Designing a nanobody against a bacterial DUF4325 domain-containing protein

The binder covers a surface near the amino terminus of the target, a bacterial DUF4325 domain-containing protein. The patch consists of a short strand, neighbouring helical segments and loops, with charged side chains lying among aromatic and aliphatic ones.

Target sequence: MNRINIATDFSRTPGARFVDDGPFSGEEFRLSILVPLFRDENDNSKIVIDLDGCAGFPTSFLEEAFGGIARDYGAKRCLDRFIFKSSEDPLLVEEITQYIKDAR

Starting nanobody sequence: QVQLVESGGGLVQPGRSLRLSCAASGYTVSEYAIAWYRQAPGKQRELVASIFTFGRTNYADSVKGRFTISRDNGKNTVYLQMNSLKPEDTAVYYCNVIGREYWGQGTQVTVSS

Predicted starting complex, target first:
Amino acid sequence: MNRINIATDFSRTPGARFVDDGPFSGEEFRLSILVPLFRDENDNSKIVIDLDGCAGFPTSFLEEAFGGIARDYGAKRCLDRFIFKSSEDPLLVEEITQYIKDAR
Amino acid sequence: QVQLVESGGGLVQPGRSLRLSCAASGYTVSEYAIAWYRQAPGKQRELVASIFTFGRTNYADSVKGRFTISRDNGKNTVYLQMNSLKPEDTAVYYCNVIGREYWGQGTQVTVSS
């Protein structure tokens, strides 16, 4: 089982959408951390995503990271693999799930 | 299977330097976000430094300015250069792919006054 706490493993202050927009972007998180976990198409193990501890999440960060990975590897696979933990802001789970479902 | 093997630890005096190595086999280090972690007795494991696939590095506040993470793609190895070592840096140091819950044996670093 893979486990990622964004605040401690990436940044307490996630940034904008693209690498070119600044540090700790949604694109950087997607390509550096999420893609390697999805690269093996036969790996369907669960991925725990802990959202607690960050100062907040730009909507563009979340959509690029999670909508982006779903566009590349499929929404169903992402929904089957991700386990979101967000006790500080439970509504983030619904928001992120919607970005995954809307990825086209 | 992916393996990461830590080496380079030892006993050193405060103010001295060590370089740790994280040799990878079974995959290419430039394709993963790799981090060094440490765990002192009785404490939780903490992230010390990370290097992302785009080359960006990040450091814990306690080591910023003293430690440098780097990657040598030709040797498929990630390094942690630790300068100005303090007794508080004493720990077992581990390298790992960010998000992976399997841990190696680590390498002991002891900074003794």
């Amino acid at each position: 089982m893979n486990r990622i706490n964004i605040a401690t493993d990436f940044s307490r202050t996630p940034g904008a959408r693209f690498v070119d927009d600044g540090p700790f972007s949604g694109e950087e998180f997607r390509l550096s951390i999420l893609v390697p976990l999805f690269r093996d198409e036969n790996d369907n193990s669960k991925i725990v995503i802990d959202l607690d501890g960050c100062a907040g999440f730009p909507t563009s960060f979340l959509e690029e990271a999670f909508g982006g990975i779903a566009r590349d590897y499929g929404a169903k696979r992402c929904l089957d693999r991700f386990i979101f933990k967000s006790s500080e802001d439970p509504l983030l789970v619904e928001e992120i799930t919607q970005y995954i479902k809307d990825a086209r | 299977q992916v393996q990461l093997v830590e080496s380079g630890g030892g006993l050193v005096q405060p103010g001295r330097s060590l370089r740790l190595s994280c040799a990878a086999s079974g995959y290419t280090v430039s394709e993963y976000a790799i981090a060094w972690y440490r765990q002192a007795p009785g404490k939780q494991r903490e992230l010390v430094a990370s290097i992302f696939t785009f080359g960006r590095t990040n450091y814990a506040d306690s080591v910023k300015g003293r430690f440098t993470i780097s990657r040598d793609n030709g040797k498929n190895t990630v390094y942690l250069q630790m300068n100005s070592l303090k007794p508080e840096d004493t720990a077992v140091y581990y390298c790992n792919v960010i998000g992976r819950e399997y841990w190696g044996q680590g390498t002991q670093v002891t900074v003794s006054s």

Both chains are numbered sequentially, without an antibody numbering scheme. All structures and effects on binding described here are computed, not measured.

At the outset, the binder's CDR1 and CDR2 loops meet the target helix that carries Glu28, Ser32 and Pro36, while CDR3 reaches the target's first few residues. Each step alters the current lead, the best design so far, and is judged against it.

1. Modelled with the target, the F54Y+G99Q variant appears to be a far weaker binder. In the lead, CDR2 residue Phe54 rests against the target's Val19, Glu28 and Leu31, and CDR3 residue Gly99 forms a backbone-to-backbone hydrogen bond with the target's Arg3. The variant cannot be placed reliably, so its contacts are unknown and neither substitution can be singled out. The starting design remains the lead.

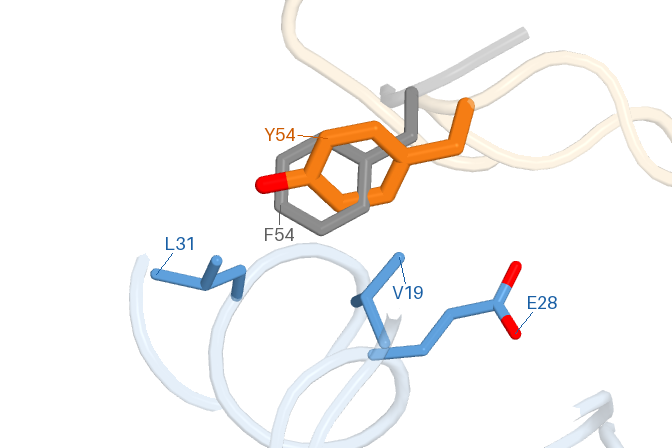
F54Y is shown with target residues Val19, Glu28 and Leu31, with the old side chain gray, the new one orange and the target's residues blue. Dashes in these pictures mark polar contacts in a single prediction; the discussion ignores those that don't recur across predictions.

2. Consider F52E+G99N, which is predicted to hurt binding severely. Phe52 in CDR2 lies against the target's Phe10 and Ser32. Glutamate would put a charge beside that aromatic ring, while asparagine adds a side chain where Gly99 meets the target's backbone. Either could be costly, but no dependable complex emerges to distinguish them. Both are dropped.

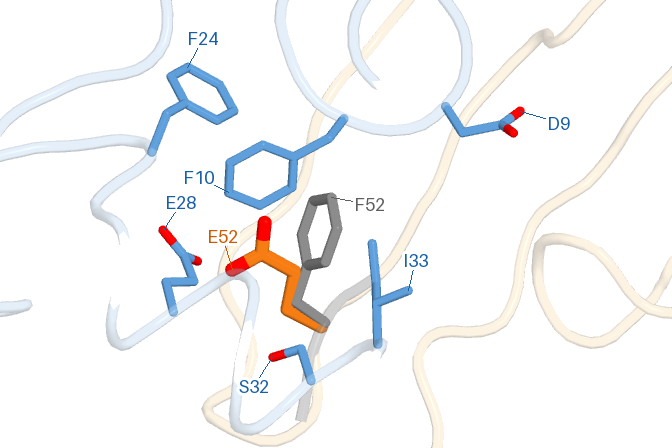
F52E is laid onto the earlier design's pose, near target residues Phe10, Glu28 and Ser32.

3. For E101D, the prediction is an improvement. Glu101 in CDR3 lies against the target's Met1, Asn2 and Arg3. Aspartate, with the same charge but one carbon shorter, keeps contact with Met1, hydrogen bonds to its backbone and uses its own backbone to bond with Asn2. The shorter reach probably suits these polar partners. Asp101 is carried forward.

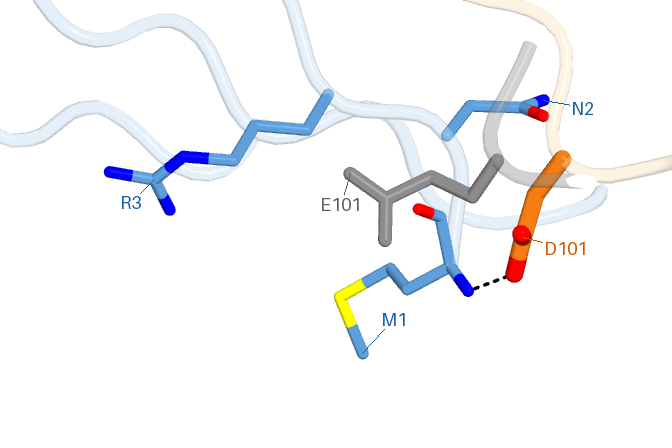
E101D is shown beside target residues Met1, Asn2 and Arg3.

4. Introduced into the current lead, A33G produces a large predicted gain in binding. Ala33 in CDR1 presses on the target's Ser32 and shares a backbone hydrogen bond with it. Glycine keeps the bond and loses the packing, while the binder's Phe52 gains contact with the target's Phe24 and Glu28. Removing a methyl group may let the loops settle more closely on the helix. Gly33 joins the lead.

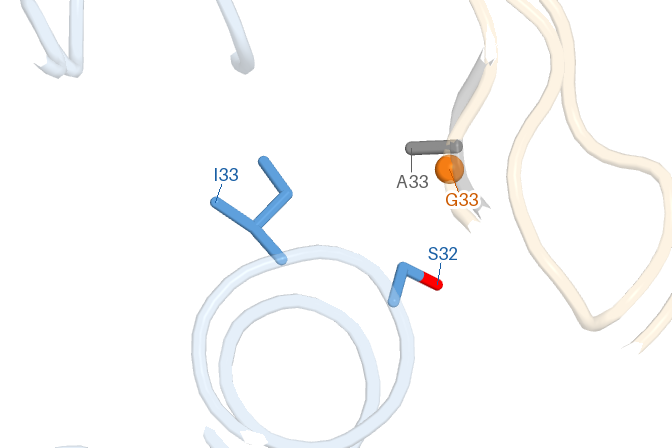
A33G is shown with target residues Ser32 and Ile33.

5. The computed verdict on R56V is a loss. Arg56 in CDR2 lies along the target's Pro23, Phe24 and Glu28 and forms a salt bridge with the last. Valine retains only the Phe24 contact. Binder residues Thr53 and Phe54 acquire hydrogen bonds to Glu28, but these apparently cannot make up the difference. Arg56 stays.

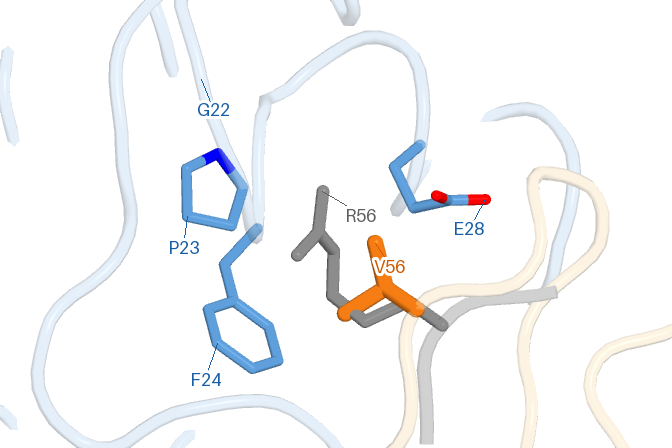
R56V is shown with target residues Gly22, Pro23, Phe24 and Glu28.

6. Bearing R56S, the binder is expected to bind less strongly. Serine hydrogen bonds to the target's Glu28 but gives up the charge pairing and the packing on Pro23 and Phe24. Valine and serine each supply only part of what arginine offers, suggesting that this site needs both a long chain and a positive tip. The lead is unchanged.

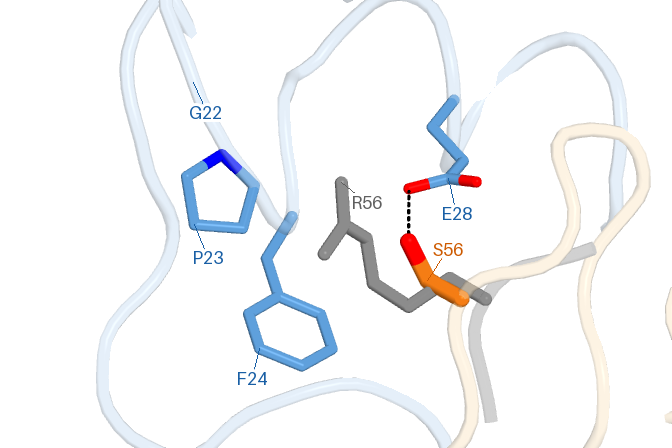
R56S is shown with target residues Gly22, Pro23, Phe24 and Glu28.

7. The D101Y variant is modelled as a much weaker binder. Asp101 anchors CDR3 to the target's Met1 and Asn2, whereas the tyrosine variant finds no reliable binding position. A bulky, neutral ring is plausibly a poor replacement at a site that accepts both acidic residues and prefers the shorter. Asp101 is retained.

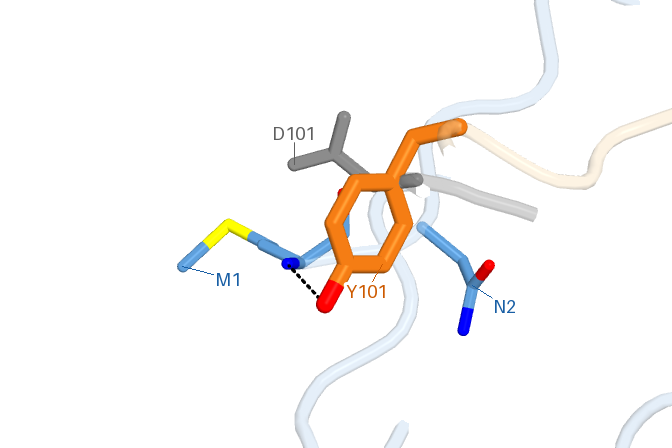
D101Y is shown near target residues Met1 and Asn2.

8. Next comes G99Q alone, which is predicted to hurt binding badly. The lead's Gly99 bonds to the backbone of the target's Arg3, but with glutamine the complex is no longer well defined. Backbone pairing brings two chains close together and may leave no room for a side chain here. This substitution could by itself account for step 1, and it is discarded.

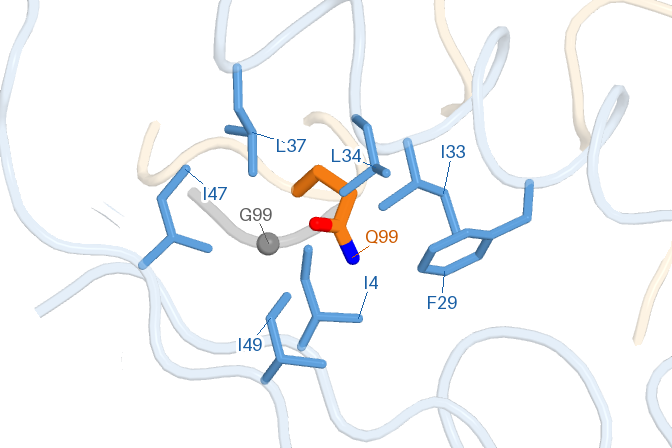
G99Q is laid onto the earlier design's pose, among target residues including Ile4, Phe29, Ile33 and Leu37.

9. For R100F, the computed result is a setback. Arg100 in CDR3 only grazes the target's Asn2 and Leu37. With phenylalanine, the binder sits differently, and the ring meets the target's Gly56, Phe57 and Pro58. Because the whole arrangement changes, these contacts say little about the original site, although an exposed hydrophobic ring may favor a competing patch. Arg100 stays.

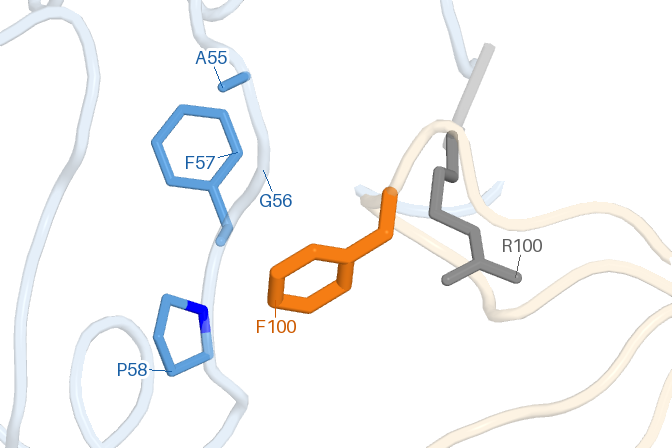
R100F is shown with the old binder laid onto the new pose, beside target residues Ala55, Gly56, Phe57 and Pro58.

10. Placed in the current lead, G99F produces a large predicted loss. As with glutamine, no trustworthy complex takes the place of the one in which Gly99 bonds to the target's Arg3. Polar and aromatic replacements fare alike, which points to a need for glycine's small size or backbone flexibility. Gly99 is kept.

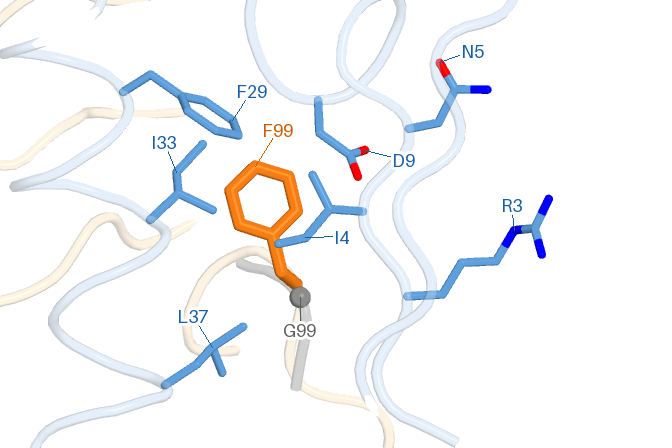
G99F is laid onto the earlier design's pose, among target residues including Arg3, Ile4, Ile33 and Leu37.

11. The computed verdict on Y32F+R100H is a large loss. Tyr32 in CDR1 contacts the target's Pro36 and Arg39 and hydrogen bonds to the latter, while phenylalanine keeps only the Pro36 contact. His100 rests on the target's Leu37, which Arg100 merely brushed. These modest changes do not readily explain so large a drop, and neither substitution is tested alone. Both are rejected.

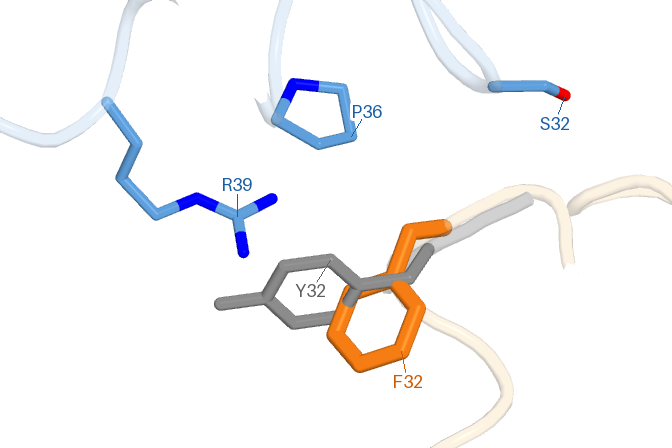
Y32F is shown with target residues Ser32, Pro36 and Arg39.

12. With F52Y, the binder is predicted to bind more strongly. The CDR2 ring still lies against the target's Phe10, Glu28 and Ser32, though it leaves Phe24, and the new hydroxyl reaches the backbone of the target's Asp9. That hydrogen bond may help in this setting, although one comparison cannot establish its worth. Tyr52 enters the lead.

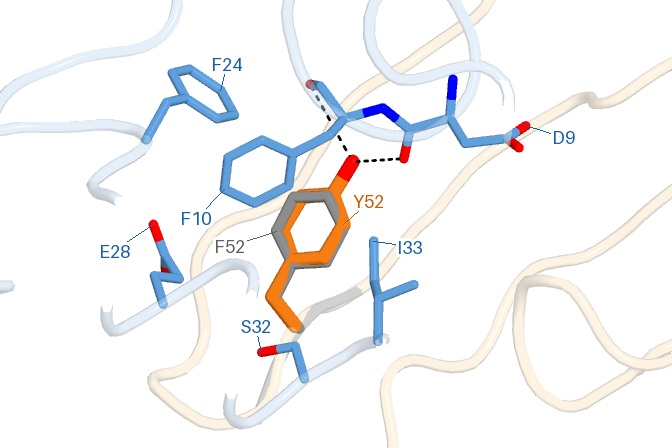
F52Y is shown among target residues including Asp9, Phe10, Phe24, Glu28 and Ser32.

13. In the modelled complex, Y32V+T53V appears to be a stronger binder. Val32 keeps the contact with the target's Pro36 but loses the hydrogen bond to Arg39, which therefore seems dispensable. In CDR2, Val53 trades threonine's hydroxyl for a methyl group. It gives up side-chain hydrogen bonding to the target's Ser32, preserves its own backbone bond and packing there, and adds contact with Leu31. The credit cannot yet be divided, and both substitutions are carried forward.

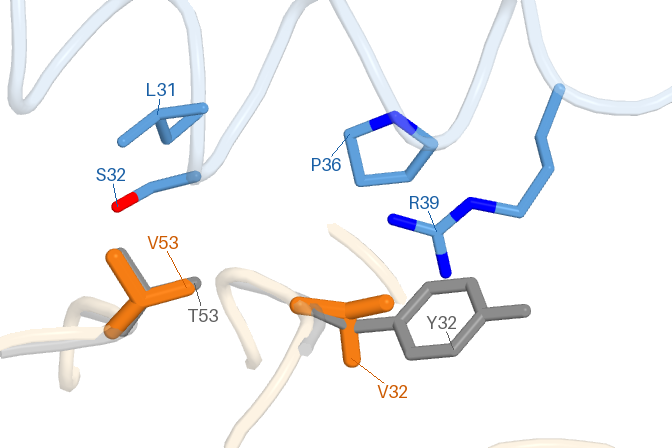
Y32V and T53V are shown with target residues Leu31, Ser32, Pro36 and Arg39.

14. Now take Y52F, which leaves predicted binding about the same. In this lead, Tyr52 hydrogen bonds to the backbone of the target's Asp9 and Phe10. Phenylalanine loses those bonds, regains Phe24 and keeps the packing on Phe10, Glu28 and Ser32. The hydroxyl's apparent benefit in step 12 thus seems to depend on its surroundings. The lead keeps Tyr52.

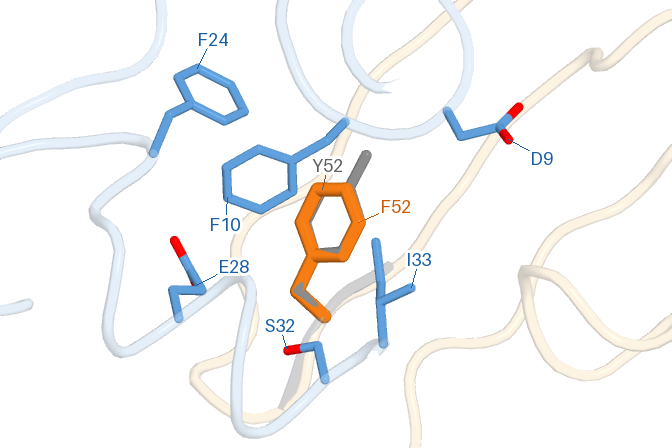
Y52F is shown among target residues including Asp9, Phe10, Phe24, Glu28 and Ser32.

15. For V32Y, the prediction is a neutral change. Both residues touch the target's Pro36, and tyrosine restores the hydrogen bond to Arg39 without evident benefit. This suggests that the gain in step 13 came mainly from Val53, probably through its nonpolar contact with the target's Leu31. Val32 remains.

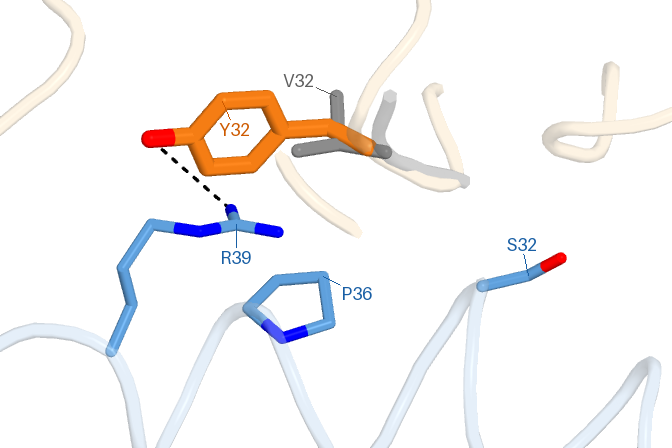
V32Y is shown with target residues Ser32, Pro36 and Arg39.

16. Introduced alone, F54Y produces essentially no change in predicted binding. Tyrosine occupies the same place as phenylalanine, against the target's Val19, Glu28 and Leu31, and its hydroxyl gains no hydrogen bond to the target. The ring seems to do the work, which supports attributing the loss in step 1 to G99Q. Phe54 is kept.

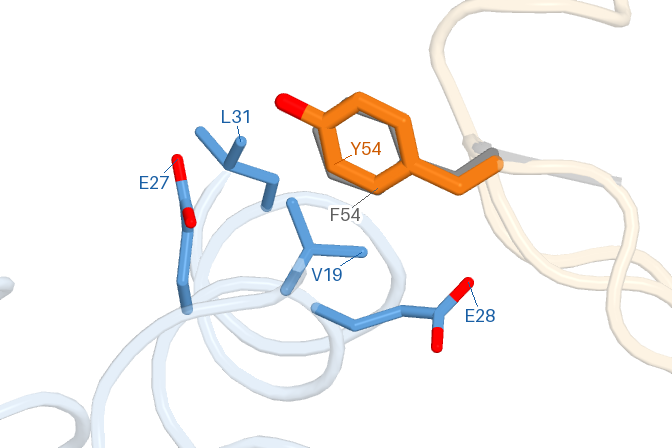
F54Y is shown with target residues Val19, Glu27, Glu28 and Leu31.

17. The computed verdict on Y52F+N58I is a gain. Phe52 gives up tyrosine's hydrogen bonds but still packs against the target's Phe10, Glu28 and Ser32. Asn58 in CDR2 had bonded to the backbone of Phe10 and touched Phe24, whereas isoleucine packs against both residues. Since Y52F alone was neutral in this same lead, N58I is the likely source of the gain, presumably because a nonpolar side chain suits two aromatic neighbours. Both are adopted.

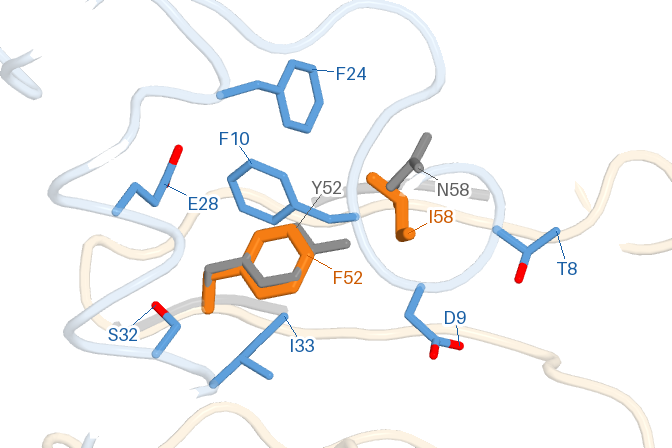
Y52F and N58I are shown among target residues including Asp9, Phe10, Phe24, Glu28 and Ser32.

The design from step 17 is the best overall. It differs from the start by Y32V+A33G+T53V+N58I+E101D, has a confidently modelled interface and is predicted to bind far better.

Final nanobody sequence: QVQLVESGGGLVQPGRSLRLSCAASGYTVSEVGIAWYRQAPGKQRELVASIFVFGRTIYADSVKGRFTISRDNGKNTVYLQMNSLKPEDTAVYYCNVIGRDYWGQGTQVTVSS

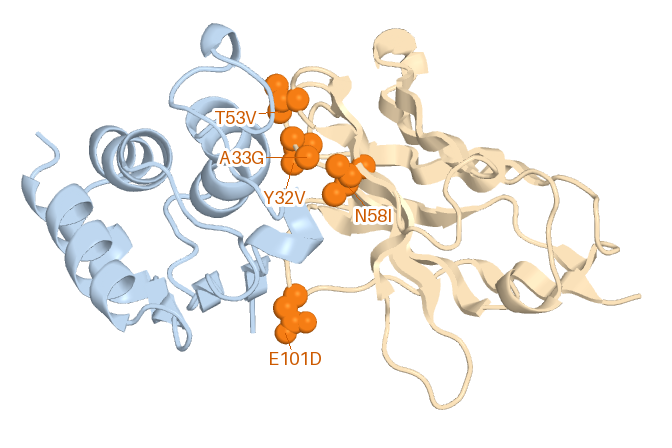
The whole final complex is shown with the target pale blue, the binder pale orange and the side chains that differ from the start as orange spheres.

Against this target, the predictions favor a largely hydrophobic CDR2. Binder positions 52 and 54 suit aromatic rings, either phenylalanine or tyrosine, covering the target's Phe10, Val19, Glu28, Leu31 and Ser32. Valine at 53 adds packing on Leu31, and isoleucine at 58 lies against Phe10 and Phe24. Arg56 supplies the long, positive side chain that pairs with the target's Glu28, and shorter neutral residues there are best avoided.

The predictions also favor glycine at binder positions 33 and 99, where backbone meets backbone at the target's Ser32 and Arg3, and a short acidic residue at 101 beside Met1 and Asn2. Position 32 accepts valine or tyrosine against the target's Pro36. The binder's Tyr27 and Ile98 also contact the target but were never varied. Side chains at 99 and a bulky ring at 101 are strongly disfavored, and Arg100 is best left in place, since both variants that replaced it fared worse despite its slight contact with the target.